Engineer: The target is an NADPH-dependent FMN reductase from Bacillaceae, with this sequence: MRVLGIIGTTTGTKTKLTMNYINNLLLKQFSKSNIEIIDLSELNISYSDGRNYIDYVGDTRYVAELIMSADIIIIGTSIFQASIPGVLKNVFDLLPSNAFYGKIVGTYITAGTSKHFLVIEQQLKPILSFMQAAIVPTYVFIENQDFFNNKIISSDVLTRLDKMVEEIAQIIKYQYAFDDDNKKRVVHKD

The starting minibinder is: HKVDENDEELLMVLFQRLFGQQPAYEKRRPEVKKIVADGKREGLTVEEVIKRLKRALRRAEAAE

In silico complex, binder last:
């Protein structure tokens, strides 16, 4: 299982702090060698011009290939102009329309005001659903007041982050019960 | 570990992951949702609900 964390913003210290917390949770479930975290603020990504992602080079192709090869994706972002940042939308624009099929996708947003709490449900999830993602039901909305001294201090936020990662692990566990090889192994061993 | 409301949601996410590109996905989704909801009402485990899902999906596939 390949795990990809995306810090989907250009000015997101709190988005990065939250991803660091999530990475610690992921390390309890997955091998460190299977976890990659990318920060879009550190990459030089071309605007989409409608070409297949394989025709790009550099960081643009690198990000697209990481997404295409991942089994589990955590997308964290911030709010620019009442929506997801343009850099994140552009990453989606670089990909095939079915790029998230077969992928388990968890989401969170960091925002300066509670007025944006619907961005995940009204803007981010519709994109991911169109692109055929299996979206983790628990998502996390995090405000500036939920942080203190560069740490998440809200117990509600921490509980929801824990639940989001636990839900990912449970979906994987349930998928093993659907595996014909697992079914055959269980029958033979019982 | 009887199916709870969270397990219902996760089983529907799993169905999307495994079958979301199949032509009959939208047609089958209401049947899958009913099987999961019935399993919760009956106090079944997730494993028991998954067995019912596999059986129902196999019958639907054979009828096509």
């Amino acid at each position: 299982m390949r795990v990809l964390g995306i810090i989907g913003t250009t000015t997101g210290t709190k988005t990065k702090l939250t991803m660091n917390y999530i990475n610690n949770l992921l390390l309890k479930q997955f091998s460190k060698s299977n976890i990659e975290i990318i920060d879009l603020s550190e990459l030089n990504i071309s605007y989409s011009d409608g070409r297949n992602y394989i025709d790009y080079v550099g960081d643009t192709r690198y990000v697209a290939e990481l997404i295409m090869s991942a089994d589990i994706i955590i997308i964290g972002t911030s709010i620019f102009q009442a929506s997801i940042p343009g850099v994140l939308k552009n990453v989606f624009d670089l990909l095939p329309s079915n790029a998230f099929y077969g992928k388990i996708v968890g989401t969170y947003i960091t925002a300066g005001t509670s007025k944006h709490f619907l961005v995940i449900e009204q803007q981010l999830k519709p994109i991911l659903s169109f692109m055929q993602a299996a979206i983790v039901p628990t998502y996390v909305f995090i405000e500036n007041q939920d942080f203190f001294n560069n740490k998440i201090i809200s117990s509600d936020v921490l509980t929801r982050l824990d639940k989001m990662v636990e839900e990912i692990a449970q979906i994987i566990k349930y998928q093993y019960a659907f595996d014909d090889d697992n079914k055959k192994r269980v029958v033979h061993k019982d | 570990h009887k199916v709870d409301e969270n397990d219902e949601e996760l089983l529907m996410v799993l169905f999307q992951r495994l079958f979301g590109q199949q032509p009959a996905y939208e047609k089958r989704r209401p049947e899958v949702k009913k099987i999961v909801a019935d399993g919760k009402r009956e106090g079944l485990t997730v494993e028991e609900v998954i067995k019912r899902l596999k059986r129902a999906l196999r019958r639907a596939e054979a009828a096509e």

Analyst: Every structure and outcome here comes from prediction, and nothing is measured.

Engineer: The first round puts serine in place of the binder's Leu14. What happens?

Analyst: It is disfavored by the calculation. Leucine, on helix 1, rests against the target's Tyr174 and Gln175. Serine trades that packing for a hydrogen bond to the backbone of Ile171, apparently a poor exchange.

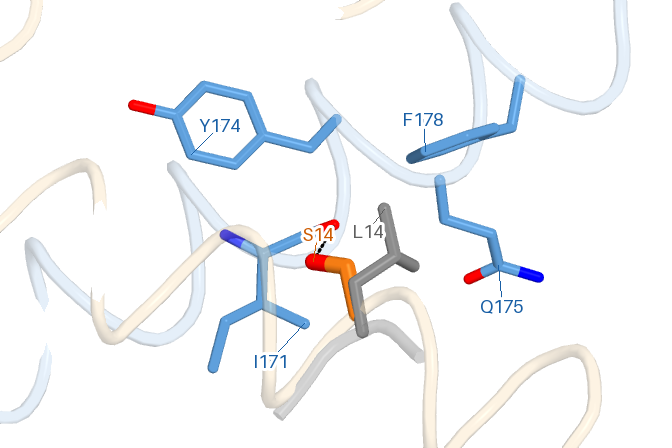
Serine in place of Leu14 near target Ile171, Tyr174 and Gln175, with the old side chain gray, the new orange and target residues blue. Each close-up shows one of several predicted models, with close polar atoms joined by dashes; some don't hold up in repeat predictions, and the text doesn't count them.

Engineer: And glycine in place of Gln21, in the loop after helix 1?

Analyst: The calculation favors it, making this the current lead. Glycine gives up packing on target Tyr101 and Gln132 and a hydrogen bond to the latter. However, binder Gln16, Arg17 and Gln22 gain hydrogen bonds to the target's Gln132 backbone, Asp71 backbone and Tyr101, respectively. A more flexible loop may let them settle.

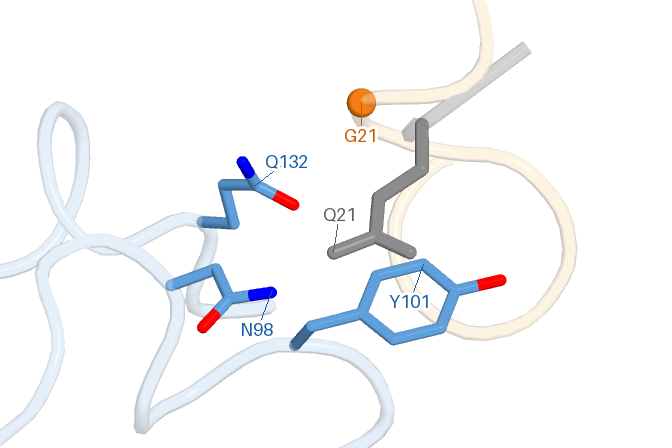
Glycine in place of Gln21, with target Tyr101 and Gln132.

Engineer: What about lysine in place of both Asn6 and Arg17?

Analyst: The pair is favored and becomes the current lead. Lys6 forms a salt bridge with target Glu167, which asparagine only grazes, though it nears the like-charged Lys163. Lys17 loses arginine's hydrogen bonds to the target backbone, keeps the one to Gln175 and adds packing on Ala134. Neither replacement can take the credit alone.

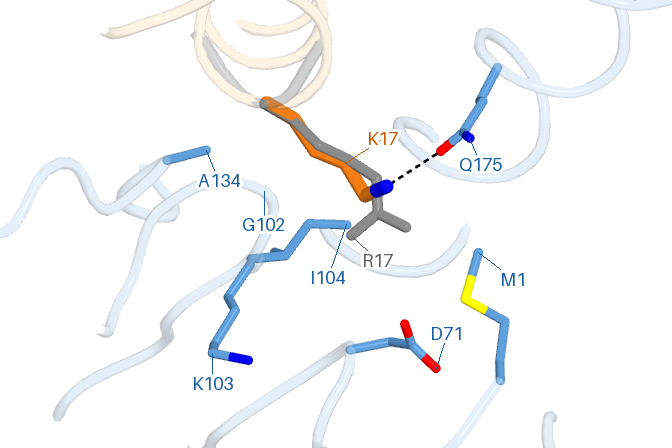
Lysine in place of Arg17, with target Gly102, Ile104, Ala134 and Gln175.

Engineer: Then methionine in place of Lys17?

Analyst: The calculation is indifferent, so lysine stays. Methionine lies against the same target residues, Gly102, Ile104, Ala134 and Gln175, without the hydrogen bond. A long, flexible chain seems to matter more here than charge.

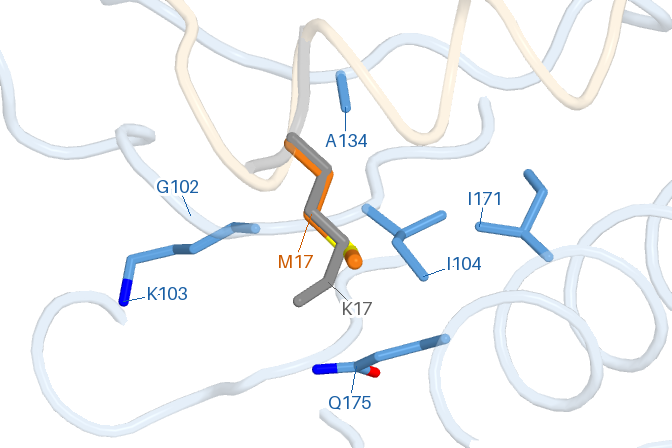
Methionine in place of Lys17, with target Ile104, Ala134 and Gln175.

Engineer: How about aspartate in place of Lys17, with valine in place of Leu57?

Analyst: That is strongly disfavored. Aspartate hydrogen-bonds to the backbone of target Lys103 but loses Gly102 and Gln175, while valine, on helix 3, nearly loses leucine's contact with target Phe178. Both shorter side chains could contribute.

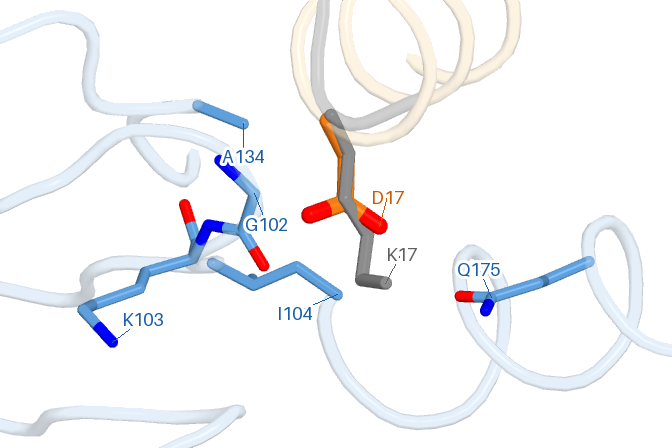
Aspartate in place of Lys17, with target Lys103, Ile104 and Ala134.

Engineer: Suppose asparagine returns in place of Lys6, with phenylalanine in place of Leu57.

Analyst: The result is about even, and the current lead stands. The salt bridge goes, and position 57 leaves target Phe178. Possibly in compensation, binder Phe15 meets that ring and binder Lys54 hydrogen-bonds to the backbone of target Ala177.

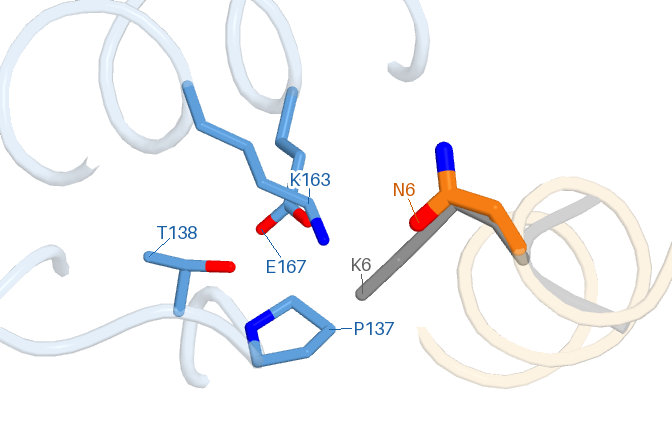
Asparagine in place of Lys6, with target Lys163 and Glu167.

Engineer: What does arginine in place of Leu11 do, alongside glutamate in place of Leu57?

Analyst: The calculation disfavors them heavily. The leucines cover the target's Tyr174 and Phe178, and with both replaced the binder cannot be placed reliably. Charges probably suit this aromatic patch poorly, though either replacement might be responsible.

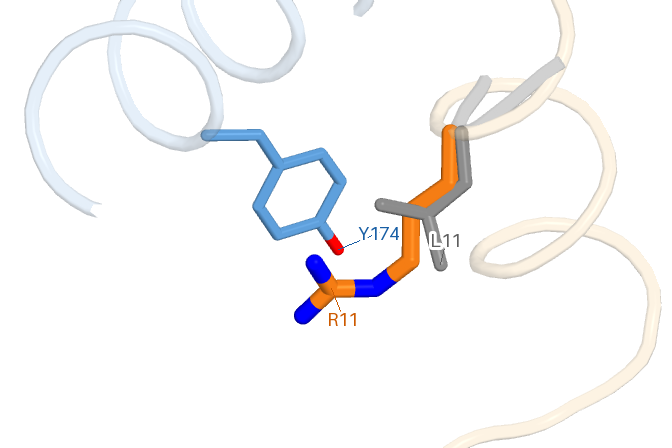
Arginine in place of Leu11, with target Tyr174.

Engineer: And alanine in place of Gly20?

Analyst: This one is favored and carries forward as the current lead. Glycine only brushes target Tyr101 and Gln132, whereas alanine packs against Gln132, perhaps steadying the loop. Binder Gln16 shifts its hydrogen bond to the backbone of target Ala133, and binder Gln22 loses its bond to Tyr101.

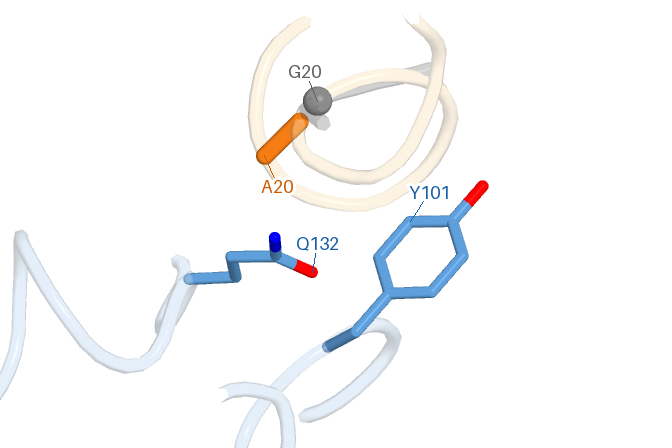
Alanine in place of Gly20, with target Tyr101 and Gln132.

Engineer: Next, glutamate in place of His1 and leucine in place of Lys54?

Analyst: Together they are disfavored. Position 1 stays clear of the target. Leu54, on helix 3, touches target Phe178, Asp181 and Asn182, but cannot make lysine's hydrogen bond to the Phe178 backbone, which may be the cost.

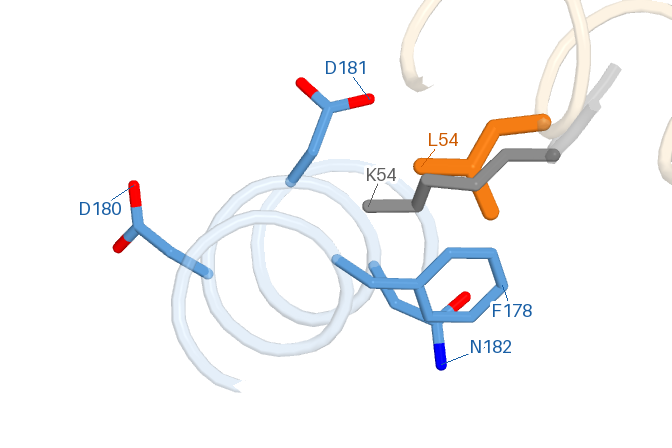
Leucine in place of Lys54, with target Phe178, Asp181 and Asn182.

Engineer: How does lysine in place of Arg29 fare?

Analyst: It is neither favored nor disfavored, so arginine remains. This helix 2 position makes no lasting target contact with either residue, and it keeps its charge.

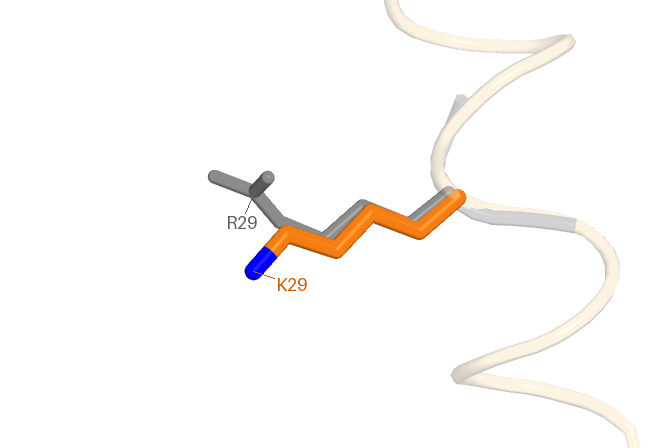
Lysine in place of Arg29, with no target residue close enough to draw.

Engineer: What of asparagine in place of Leu14?

Analyst: It is sharply disfavored by the calculation. Asparagine still touches target Tyr174 and Gln175 and adds a hydrogen bond to the Gln175 backbone, while binder Ala20 shifts from target Gln132 to Tyr101. Taken with serine, this suggests the site needs a nonpolar side chain, since burying polar groups means stripping away their water.

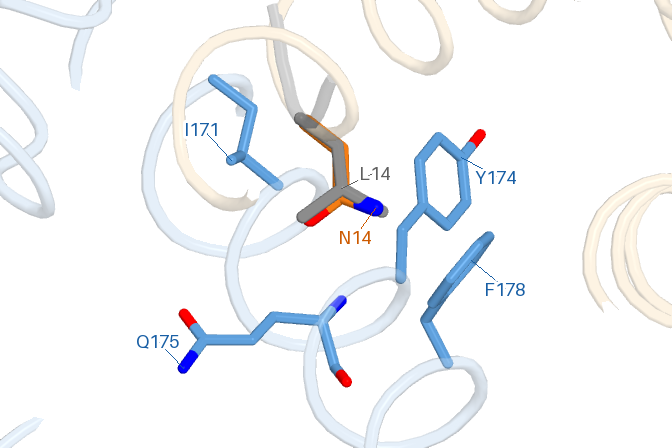
Asparagine in place of Leu14, with target Tyr174 and Gln175.

Engineer: And glutamine in place of Glu9?

Analyst: Little changes in the calculation, and glutamate stays. Both lie against target Pro137, so the charge appears unimportant.

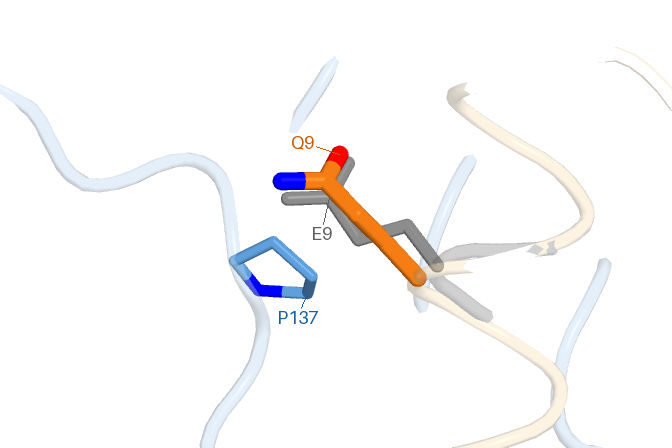
Glutamine in place of Glu9, with target Pro137.

Engineer: Consider glutamate in place of Lys51 with leucine in place of Lys54.

Analyst: The combination is disfavored. Glu51 gains a salt bridge to target Arg185, but Leu54 again lacks the bond to the backbone of target Phe178. Leucine is common to both setbacks involving this position, making it the likely cause, though it never appears alone.

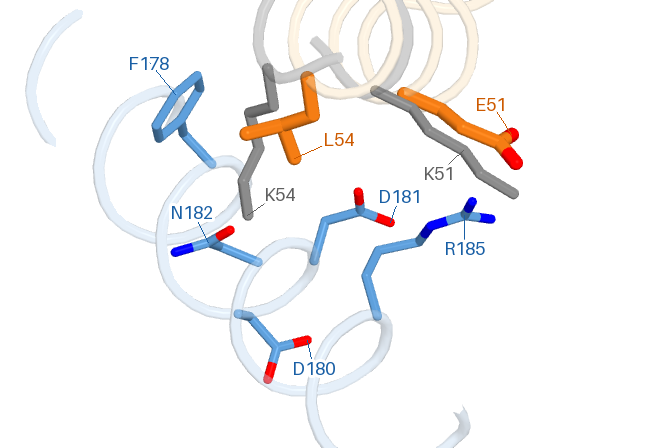
Leucine in place of Lys54 and glutamate in place of Lys51, with target Phe178 and Arg185.

Engineer: What about glutamine in place of Lys6?

Analyst: The calculation has no real preference, and lysine is kept. Glutamine loses both the salt bridge to target Glu167 and the repulsion from Lys163, which may cancel. That hints that Lys17 supplies the earlier paired gain.

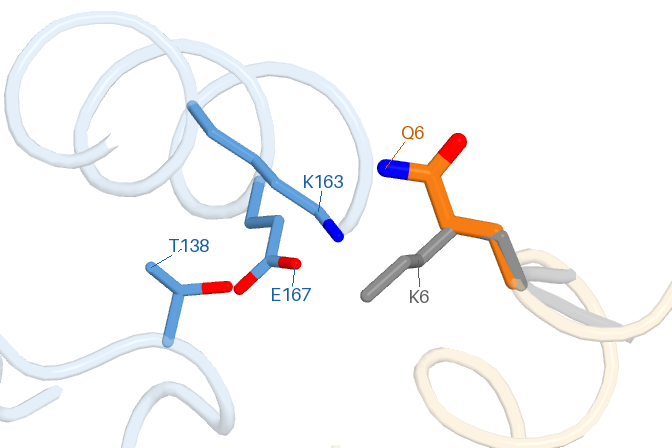
Glutamine in place of Lys6, with target Lys163 and Glu167.

Engineer: Now phenylalanine in place of Leu10, plus glutamine in place of Glu47?

Analyst: They are disfavored by a wide margin. Leu10 nestles among target Pro137, Glu167, Gln170, Ile171 and Tyr174, and phenylalanine loses Ile171. Position 47 is off the interface, so a poorly fitting ring is the likelier explanation.

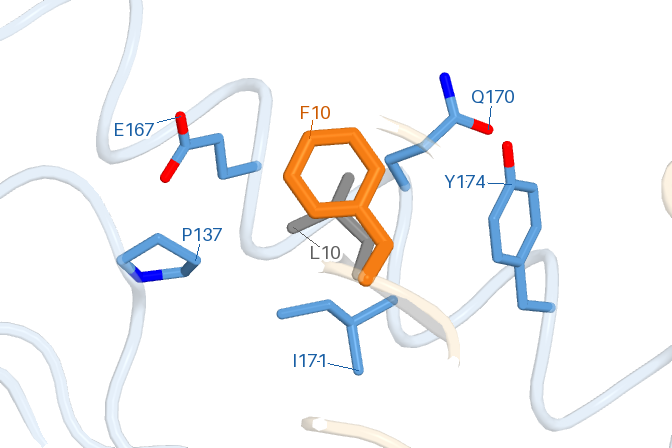
Phenylalanine in place of Leu10, with target Pro137, Ile171 and Tyr174.

Engineer: And valine in place of Leu10?

Analyst: The calculation disfavors it. Valine keeps target Gln170, Ile171 and Tyr174 but falls short of Pro137 and Glu167. The site seems to need leucine's shape as well as its nonpolar character.

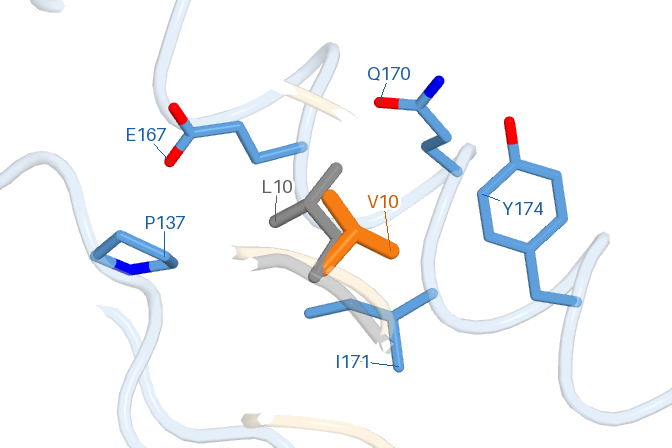
Valine in place of Leu10, with target Pro137, Glu167 and Ile171.

Engineer: What if glutamine goes in place of both Lys6 and Glu9?

Analyst: The outcome is about level, leaving the current lead intact. As with the separate replacements, the salt bridge to target Glu167 disappears and the packing on Pro137 persists.

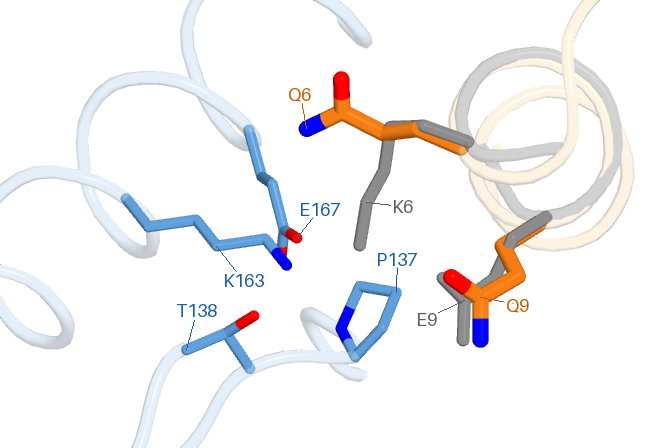
Glutamine in place of Lys6 and Glu9, with target Pro137 and Glu167.

Engineer: How about tryptophan in place of Gln16 and arginine in place of Lys54?

Analyst: The calculation sees no clear difference, so neither is adopted. Both preserve their hydrogen bonds to the target backbone, at Ala133 and Phe178. Tryptophan packs on target Gln132 and arginine gains a salt bridge to Asp181. Possibly offsetting this, binder Leu18 and Phe19 lose contact with target Gln175 and Phe178, respectively.

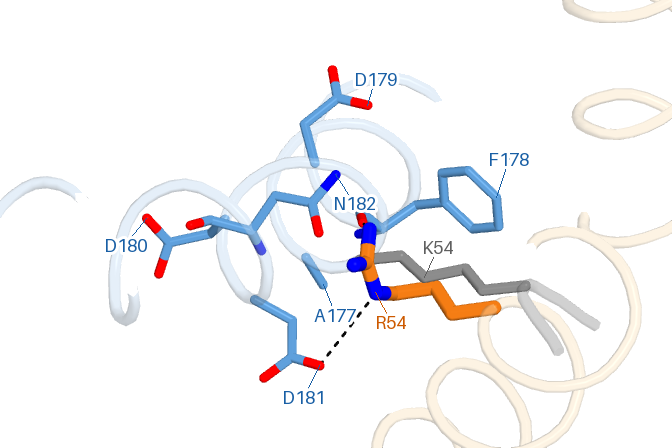
Arginine in place of Lys54, with target Phe178 and Asp181.

Engineer: Which design is best overall?

Analyst: The current lead, strongly favored over the start, has lysine in place of Asn6 and Arg17, alanine in place of Gly20 and glycine in place of Gln21: HKVDEKDEELLMVLFQKLFAGQPAYEKRRPEVKKIVADGKREGLTVEEVIKRLKRALRRAEAAE

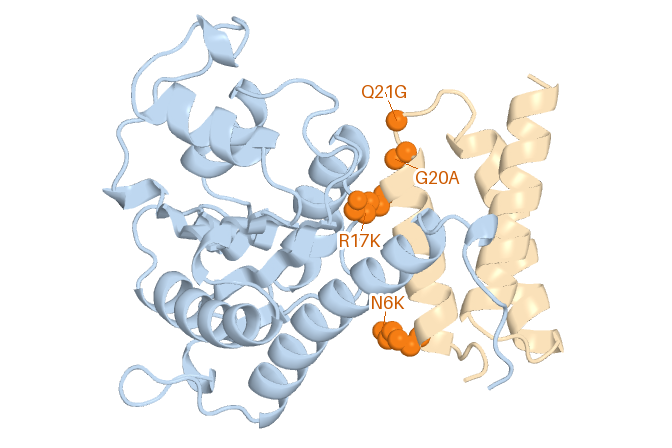
The final complex, target pale blue and binder pale orange, with changed side chains as orange spheres.

Engineer: What does this target want from a binder?

Analyst: The predictions favor nonpolar cover for the target helix bearing Ile171, Tyr174 and Phe178. Binder Leu10 and Leu14 have the clearest support, with Leu11, Val13, Leu18, Phe19, Val46, Ile50 and Leu57 completing the patch. On the binder, they favor a long, flexible lysine or methionine at 17, alanine at 20, glycine at 21, and probably lysine or arginine at 54 to bond with the target backbone. Charge at 6 and 9 looks optional. They argue against polar residues at 14 and against shortening or, probably, enlarging Leu10. Paired replacements also caution against aspartate at 17, leucine at 54 and charges at 11 and 57.